Nanobody design against a HEPN domain-containing protein from Bacillota

Target sequence: MDMEVFFKRVYTVAFRLTGDKEIAAEMAAHAITHTVNELDEDYKITEDLLQLTIIELVKIFLNVPKSHRDHNLKGIQKALLELKPINRAVLIWKDVLGYRIYDNIPVSDCTHEELFKELVHGRKMLKEYISM

Starting nanobody, numbered sequentially rather than by an antibody scheme: QVKLEESGGGLVQAGGSLRLSCAASGSTSSIYQNGWFRQAPGKEREFVADIRVPSGGAYYADSVKGRFTIYRDNYKNTVYLQMNSLKPEDTAVYYCNALLRSDFRDYWGQGTQVTVSS

Predicted complex (target, then binder):
């Protein structure tokens, strides 16, 4: 894929996680810079590079408490933000990106079973919020 | 990392005005959002207002729109909250907050008490 498609894919995930266009752009740029910093001009953007970049993005997102101050969100994006950060990240990882729960999602202190429970809980909460 | 120091809180009668100030020091060039939250006794901390430093865009909670004005002096790295038409419901500890783009973390001041008497 080219850099424009790569940035758009990373940005889309960052927006799903944060619900804020400006923060998502900064977070995506930070994650991309972290992973592609040492690549030469002829580097190849692969799905493996994308997954490494998403790992960094999720790590950034989960490592610090966030104050919620999102403005003018609607629909599914607003519903995603009602989820706890861990539920939101695991749901996006599995259901949006199609990654497997055990494919190096950067969630410390959780077993494979605990991550699956977080996924199931996230799906349930999202369904309930949308039905309201 | 940044250190945030609030000032300007106090006791005021309903209908009165106060201006809060929050001076930032440290890695202030990384501040992306700078603003105010408040917490009344027995309640959760709630958003009041913030500014996006790159764009200058200001955002307000519905409960304070039209009464409060936020503005920032980027040279002094100081954010202000002008609070007019104060109500007893505005009584809370007001916390300065900054979100840094360098680590995507929220930083908080110590809080300043605002008490609005009827």
């Amino acid at each position: 894929m080219d850099m424009e498609v790569f940035f758009k894919r990373v940005y889309t995930v960052a927006f799903r996680l944060t619900g804020d266009k400006e923060i998502a752009a900064e977070m995506a740029a930070h994650a991309i810079t972290h992973t592609v910093n040492e690549l030469d001009e002829d580097y190849k953007i692969t799905e493996d590079l994308l997954q490494l970049t998403i790992i960094e993005l999720v790590k950034i997102f989960l490592n610090v408490p966030k104050s919620h101050r999102d403005h003018n969100l609607k629909g599914i994006q607003k519903a995603l933000l009602e989820l706890k950060p861990i539920n939101r990240a695991v749901l996006i990882w599995k259901d949006v990106l199609g990654y497997r729960i055990y494919d190096n999602i950067p969630v410390s202190d959780c077993t494979h079973e605990e991550l699956f429970k977080e996924l199931v809980h996230g799906r349930k909460m999202l369904k309930e919020y949308i039905s309201m | 990392q940044v250190k945030l120091e609030e000032s300007g809180g106090g006791l005021v009668q309903a209908g009165g005005s106060l201006r809060l100030s929050c001076a930032a020091s440290g890695s202030t060039s990384s501040i992306y959002q700078n603003g105010w939250f408040r917490q009344a006794p027995g309640k959760e901390r709630e958003f009041v207002a913030d500014i996006r430093v790159p764009s200058g865009g200001a955002y307000y909670a519905d409960s304070v729109k039209g009464r409060f004005t936020i503005y920032r002096d980027n040279y002094k790295n100081t954010v202000y909250l002008q609070m007019n038409s104060l109500k007893p419901e505005d009584t809370a500890v007001y916390y300065c907050n900054a979100l840094l783009r360098s680590d995507f973390r929220d930083y908080w001041g110590q809080g300043t008490q605002v008490t609005v008497s009827s």

All structures and effects described here are computed predictions, and no binding has been measured.

1. The first design replaces F with Y at position 104, in the nanobody's CDR3. The starting design has no reliable placement on the target, so F104 has no assignable contacts. The replacement is expected to reduce affinity. The variant cannot be placed either, leaving the cost of the added hydroxyl unexplained, and F104 stays.

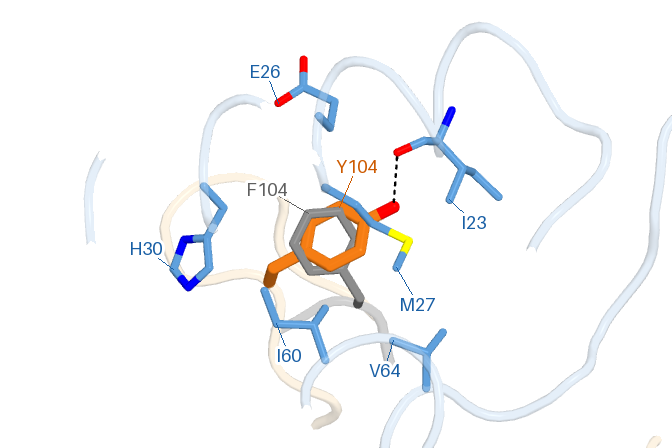
F to Y at position 104, with the old side chain gray, the new one orange, and target residues including M27, I60 and V64 blue. Only one of the repeated predictions is pictured each time, with dashes for its possible hydrogen bonds; a bond that most other predictions lack is treated as absent in the text.

2. Three replacements are made in the starting design, whose contacts are unknown: G to S at position 57 in CDR2, and L to K at 99 and R to V at 105 in CDR3. Together they are expected to enhance affinity greatly. A defined pose appears, with S57 hydrogen bonding to target R69 through both backbone and side chain. K99 grazes target P65, and V105 has no consistent partner. This comparison cannot divide the credit, and all three are carried forward.

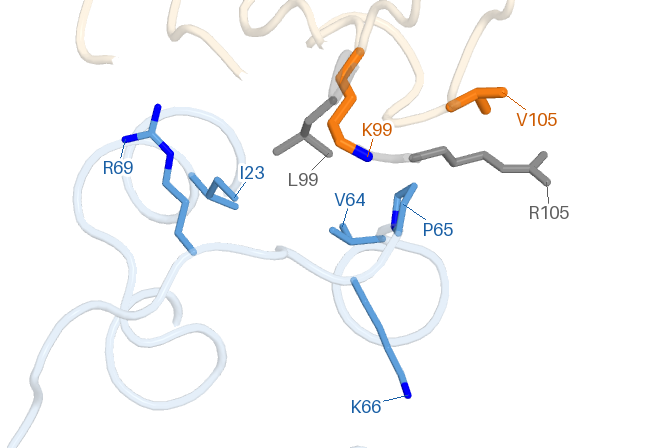
L to K at position 99 and R to V at 105, with target residues including V64, P65 and K66.

3. Next comes A to T at position 58, where the CDR2 alanine only brushes target R69. Affinity is expected to be enhanced, and T58 joins the best design so far. Its contact is just as faint, so the interface offers no explanation. Threonine's preference for extended backbones may help steady this segment.

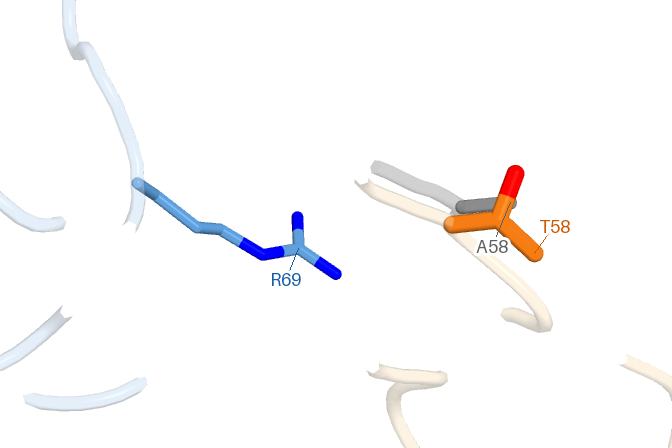
A to T at position 58, with target R69.

4. R52 in CDR2 forms salt bridges with target D20 and E22 and lies against E22, I23 and the like-charged R69. Replacing R with Q at position 52 is expected to reduce affinity sharply. No dependable pose remains. Glutamine is shorter and neutral, so losing the salt bridges probably outweighs any relief from repulsion by R69. R52 is retained.

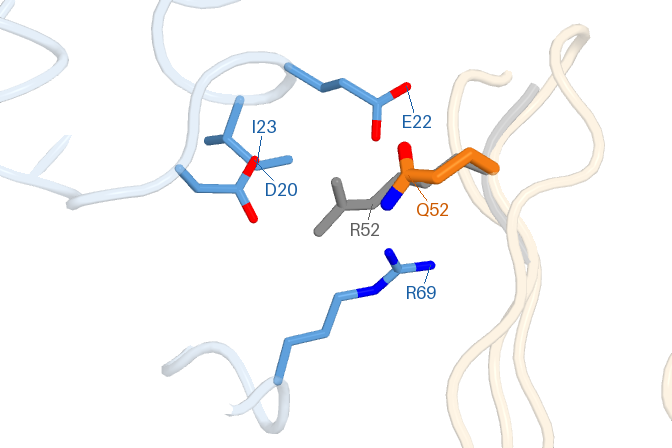
R to Q at position 52, with target D20, E22, I23 and R69.

5. This design combines D to R at position 50, I to V at 51 and S to R at 102. D50 makes a salt bridge with target R69, while I51 and S102 lightly touch target R69 and H30, respectively. A large reduction in affinity is expected, and the set is dropped. The nanobody has no clear placement. Putting a positive charge opposite R69 is a plausible cause, though it is not isolated.

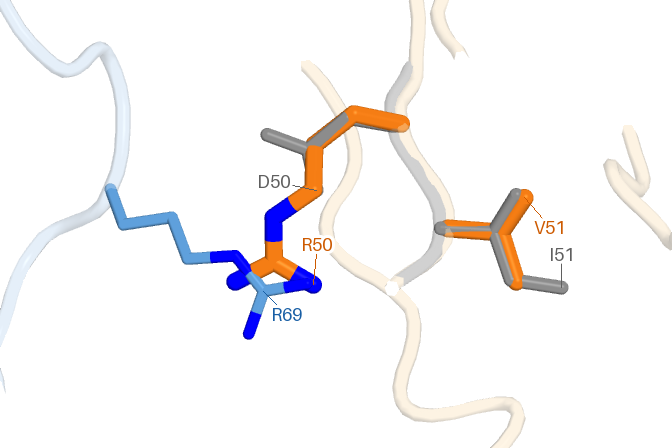
D to R at position 50 and I to V at 51, with target R69.

6. The replacements here are Y to Q at position 59, R to H at 101 and F to N at 104. Y59 rests on target H68, R69 and D70 and hydrogen bonds to the D70 backbone. R101 forms a salt bridge with target E26 and a backbone hydrogen bond to H30, while F104 covers target E26, M27, H30, I60 and V64. The combination is expected to reduce affinity greatly and is discarded. The pose becomes uncertain, perhaps because two aromatic surfaces and a dependable positive charge disappear at once.

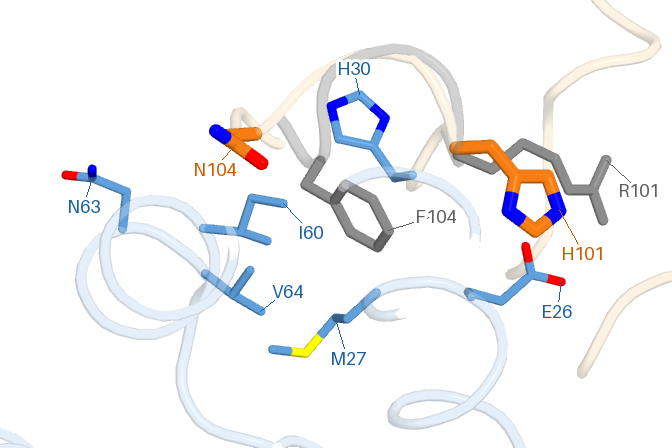
R to H at position 101 and F to N at 104, with target residues including E26, M27, H30 and V64.

7. The next design changes Y to V at position 32, Y to F at 59 and S to E at 102. Y32, in CDR1, lies against target I23 and E26, Y59 contacts the target's H68 to D70 segment, and S102 skims target H30. Affinity is expected to fall steeply, so none is kept. No reliable pose emerges. Reduced packing at 32, the missing hydroxyl at 59 or an added negative charge near target E26 could each contribute.

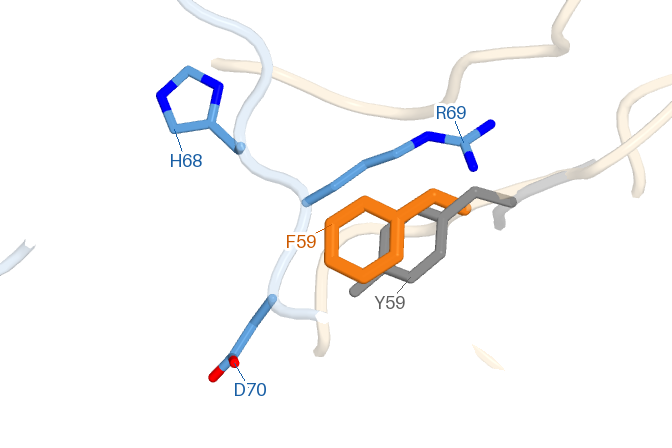
Y to F at position 59, with target H68, R69 and D70.

8. V105 has no persistent contact with the target. Replacing V with K at position 105 is expected to enhance affinity, making this the best design so far. K105 only grazes target P65, too little to explain the gain. Lysine may suit an exposed position better, or complement the acidic target surface from a distance.

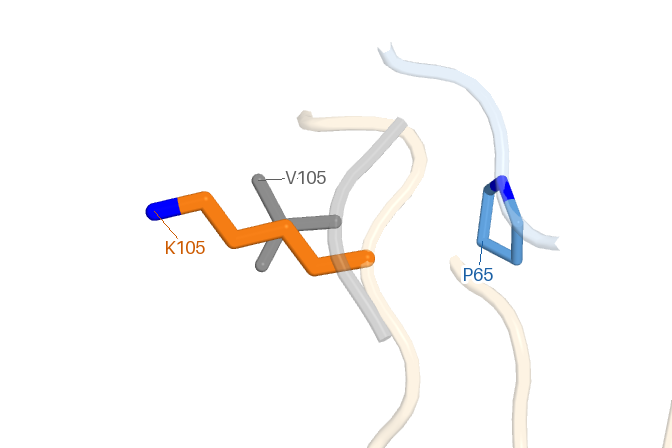
V to K at position 105, with target P65.

9. Three basic residues change together: R to Q at position 52, R to N at 101 and K to V at 105. R52 pairs with target D20 and E22, R101 pairs with target E26, and K105 brushes target P65. This design is expected to reduce affinity markedly and is set aside. It has no trustworthy placement. The replacement at 52 did as much alone in design 4, so little can be inferred about the other two.

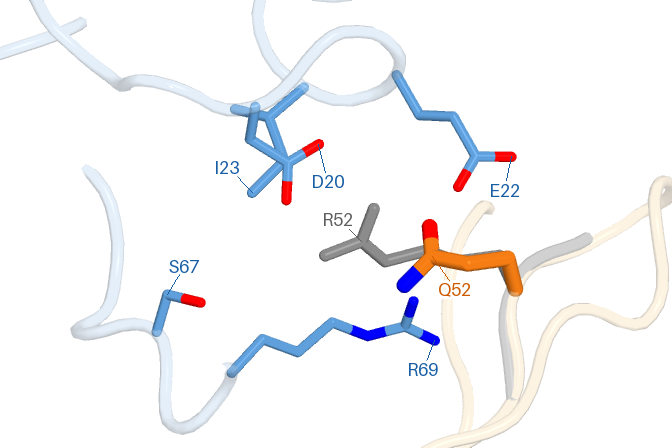
R to Q at position 52, with target residues including D20, E22 and R69.

10. This design replaces Y with F at position 32, P with R at 54 and D with T at 106. Y32 lies against target E26 and D106 against target P65, while P54 has no regular partner. A large loss of affinity is expected, and all three are dropped. The nanobody adopts a different pose: F32 meets target E38 and L52, R54 hydrogen bonds to target E38 and L39 and forms a salt bridge with D40, and T106 grazes target N104. These contacts apparently fail to compensate for the former interface.

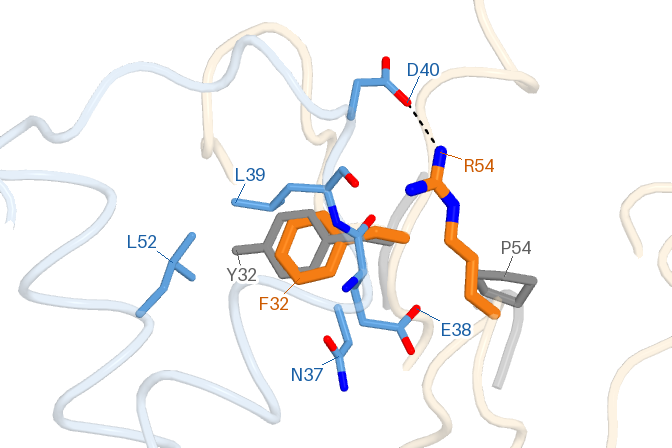
P to R at position 54 and Y to F at 32, with target residues including E38, L39, D40 and L52.

11. S57 makes two kinds of hydrogen bond to target R69, through its backbone and its side chain. Returning S to G at position 57 is expected to reduce affinity. Only the backbone bond survives, suggesting that the hydroxyl contributes, although glycine's flexibility may also carry a cost. S57 stays.

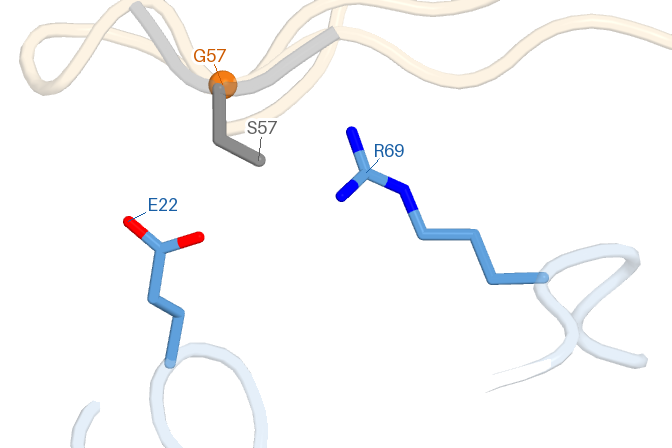
S to G at position 57, with target E22 and R69.

12. D106 in CDR3 sits against target P65. With D to N at position 106, affinity is expected to be greatly reduced. N106 instead hydrogen bonds to target N37, outside the previous site. The two side chains are similar in size, so the charge may help organize CDR3, though the P65 contact does not explain this. D106 is retained.

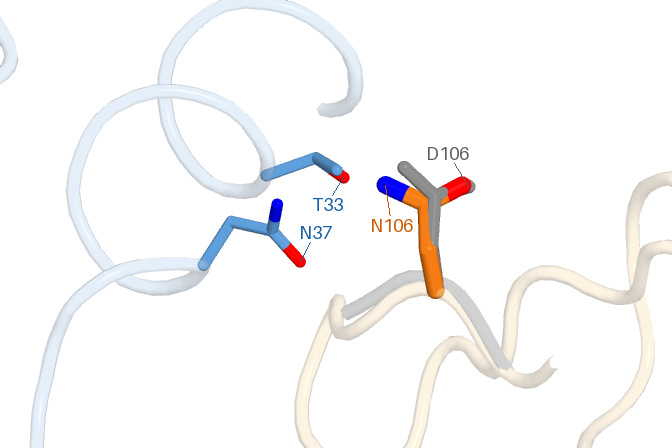
D to N at position 106, with target T33 and N37.

13. P to R at position 54 now appears alone, replacing a CDR2 residue with no steady contact. It is expected to leave affinity essentially unchanged and is not adopted. R54 forms a salt bridge with target E26, perhaps adding little because R101 already pairs with that glutamate. This replacement alone therefore does not account for design 10.

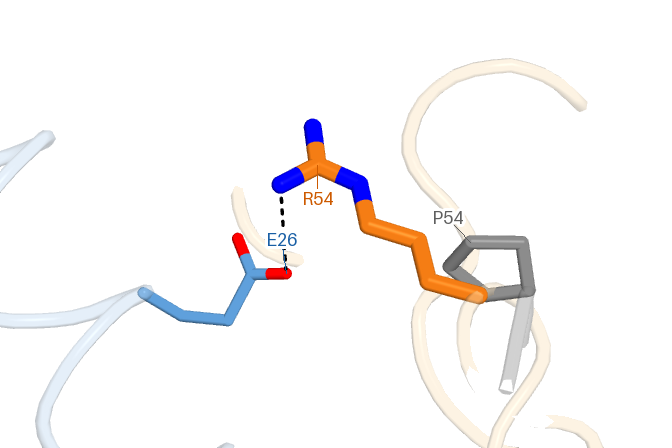
P to R at position 54, with target E26.

14. K99 lightly touches target P65 and K66. Reverting K to L at position 99 is expected to reduce affinity severely, so K99 stays. The pose is no longer well defined, implying that lysine mattered in design 2. Its faint contacts do not show why, and an effect on CDR3 shape or overall charge is possible.

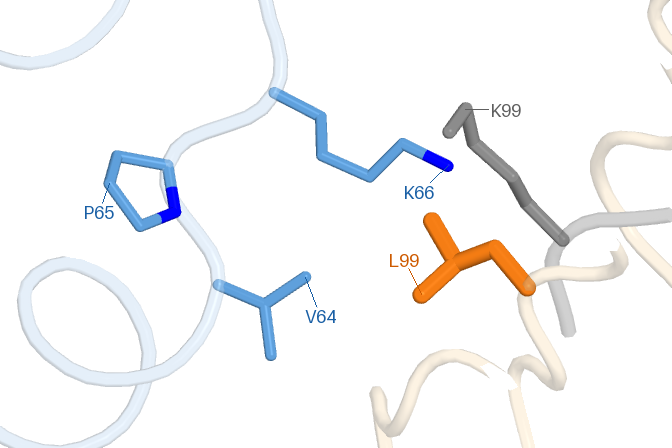
K to L at position 99, with target V64, P65 and K66.

15. This design makes D to F at position 50, S to T at 57 and T to E at 58. All three original residues meet target R69, by a salt bridge, hydrogen bonds and a glancing contact, respectively. The expected result is a large reduction in affinity, and the set is discarded. No convincing pose remains. As in design 5, losing the D50 salt bridge is a possible cause that cannot be separated from the other changes.

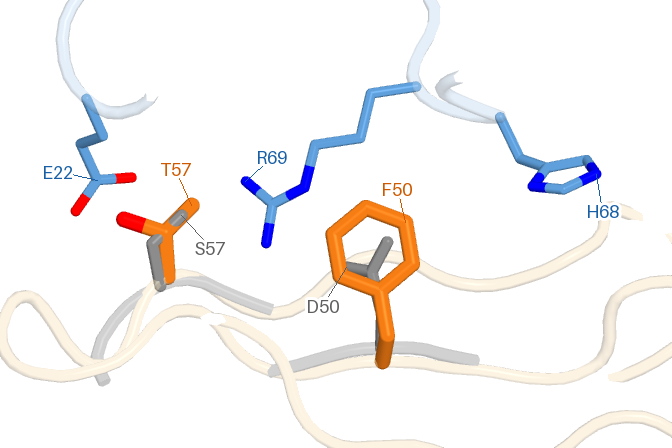
D to F at position 50 and S to T at 57, with target E22, H68 and R69.

16. S102 makes only marginal contact with target H30. Replacing S with F at position 102 is expected to reduce affinity, and S102 is kept. The ring still only skims H30, although nanobody Y32 gains contact with target I23. The contacts do not explain the loss, but the ring may remain unfavorably exposed to water.

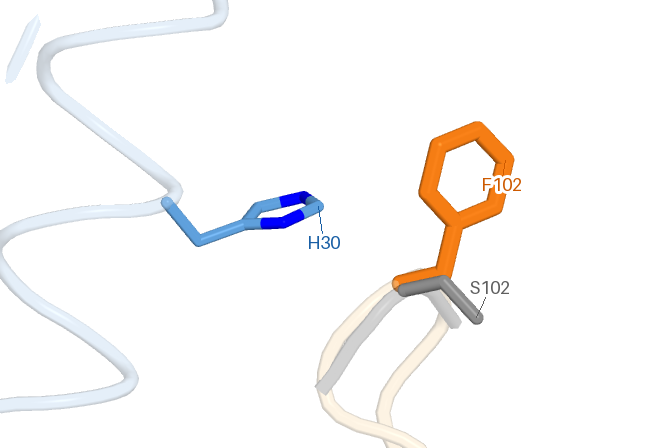
S to F at position 102, with target H30.

The best design overall is design 8, which differs from the start by G to S at position 57, A to T at 58, L to K at 99 and R to K at 105. It is expected to enhance affinity greatly over the start, with moderate confidence in the modelled interface.

Final sequence: QVKLEESGGGLVQAGGSLRLSCAASGSTSSIYQNGWFRQAPGKEREFVADIRVPSGSTYYADSVKGRFTIYRDNYKNTVYLQMNSLKPEDTAVYYCNAKLRSDFKDYWGQGTQVTVSS

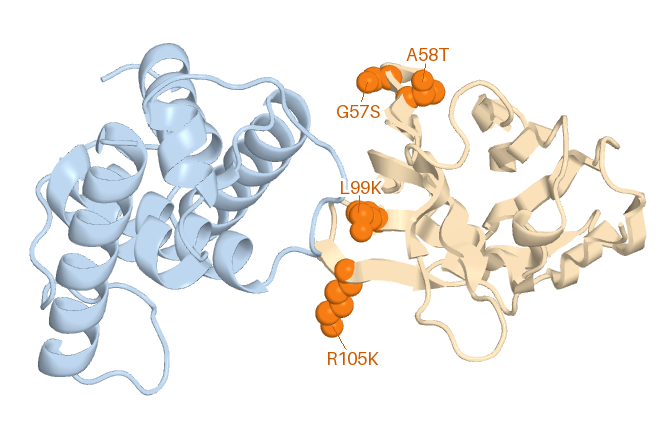
The final complex, with the target pale blue, the nanobody pale orange and side chains that differ from the start shown as orange spheres.

The predictions favor a binder that spans the target's acidic helical face and its V64 to D70 loop. On the acidic side, they favor R52 opposite target D20 and E22, supported by a hydrogen bond from S55 to E22, with R101 and Y32 at target E26. At the loop, D50 and S57 supply a negative charge and a hydroxyl for target R69, while the aromatic F37, F47 and Y59 lie against target H68. F104 provides a nonpolar ring for target M27, I60 and V64.

Single replacements support R52, S57, T58, K99, K105 and D106, although the last four owe little obvious benefit to direct contacts. The case for D50, Y32, Y59 and R101 rests on contacts and combined replacements, and F37, F47 and S55 are untested. The predictions argue against neutralizing positions 52 or 106, placing leucine at 99 or valine at 105, and adding a bulky ring at 102 or a hydroxyl at 104. An extra salt bridge to target E26 from position 54 brings no expected gain.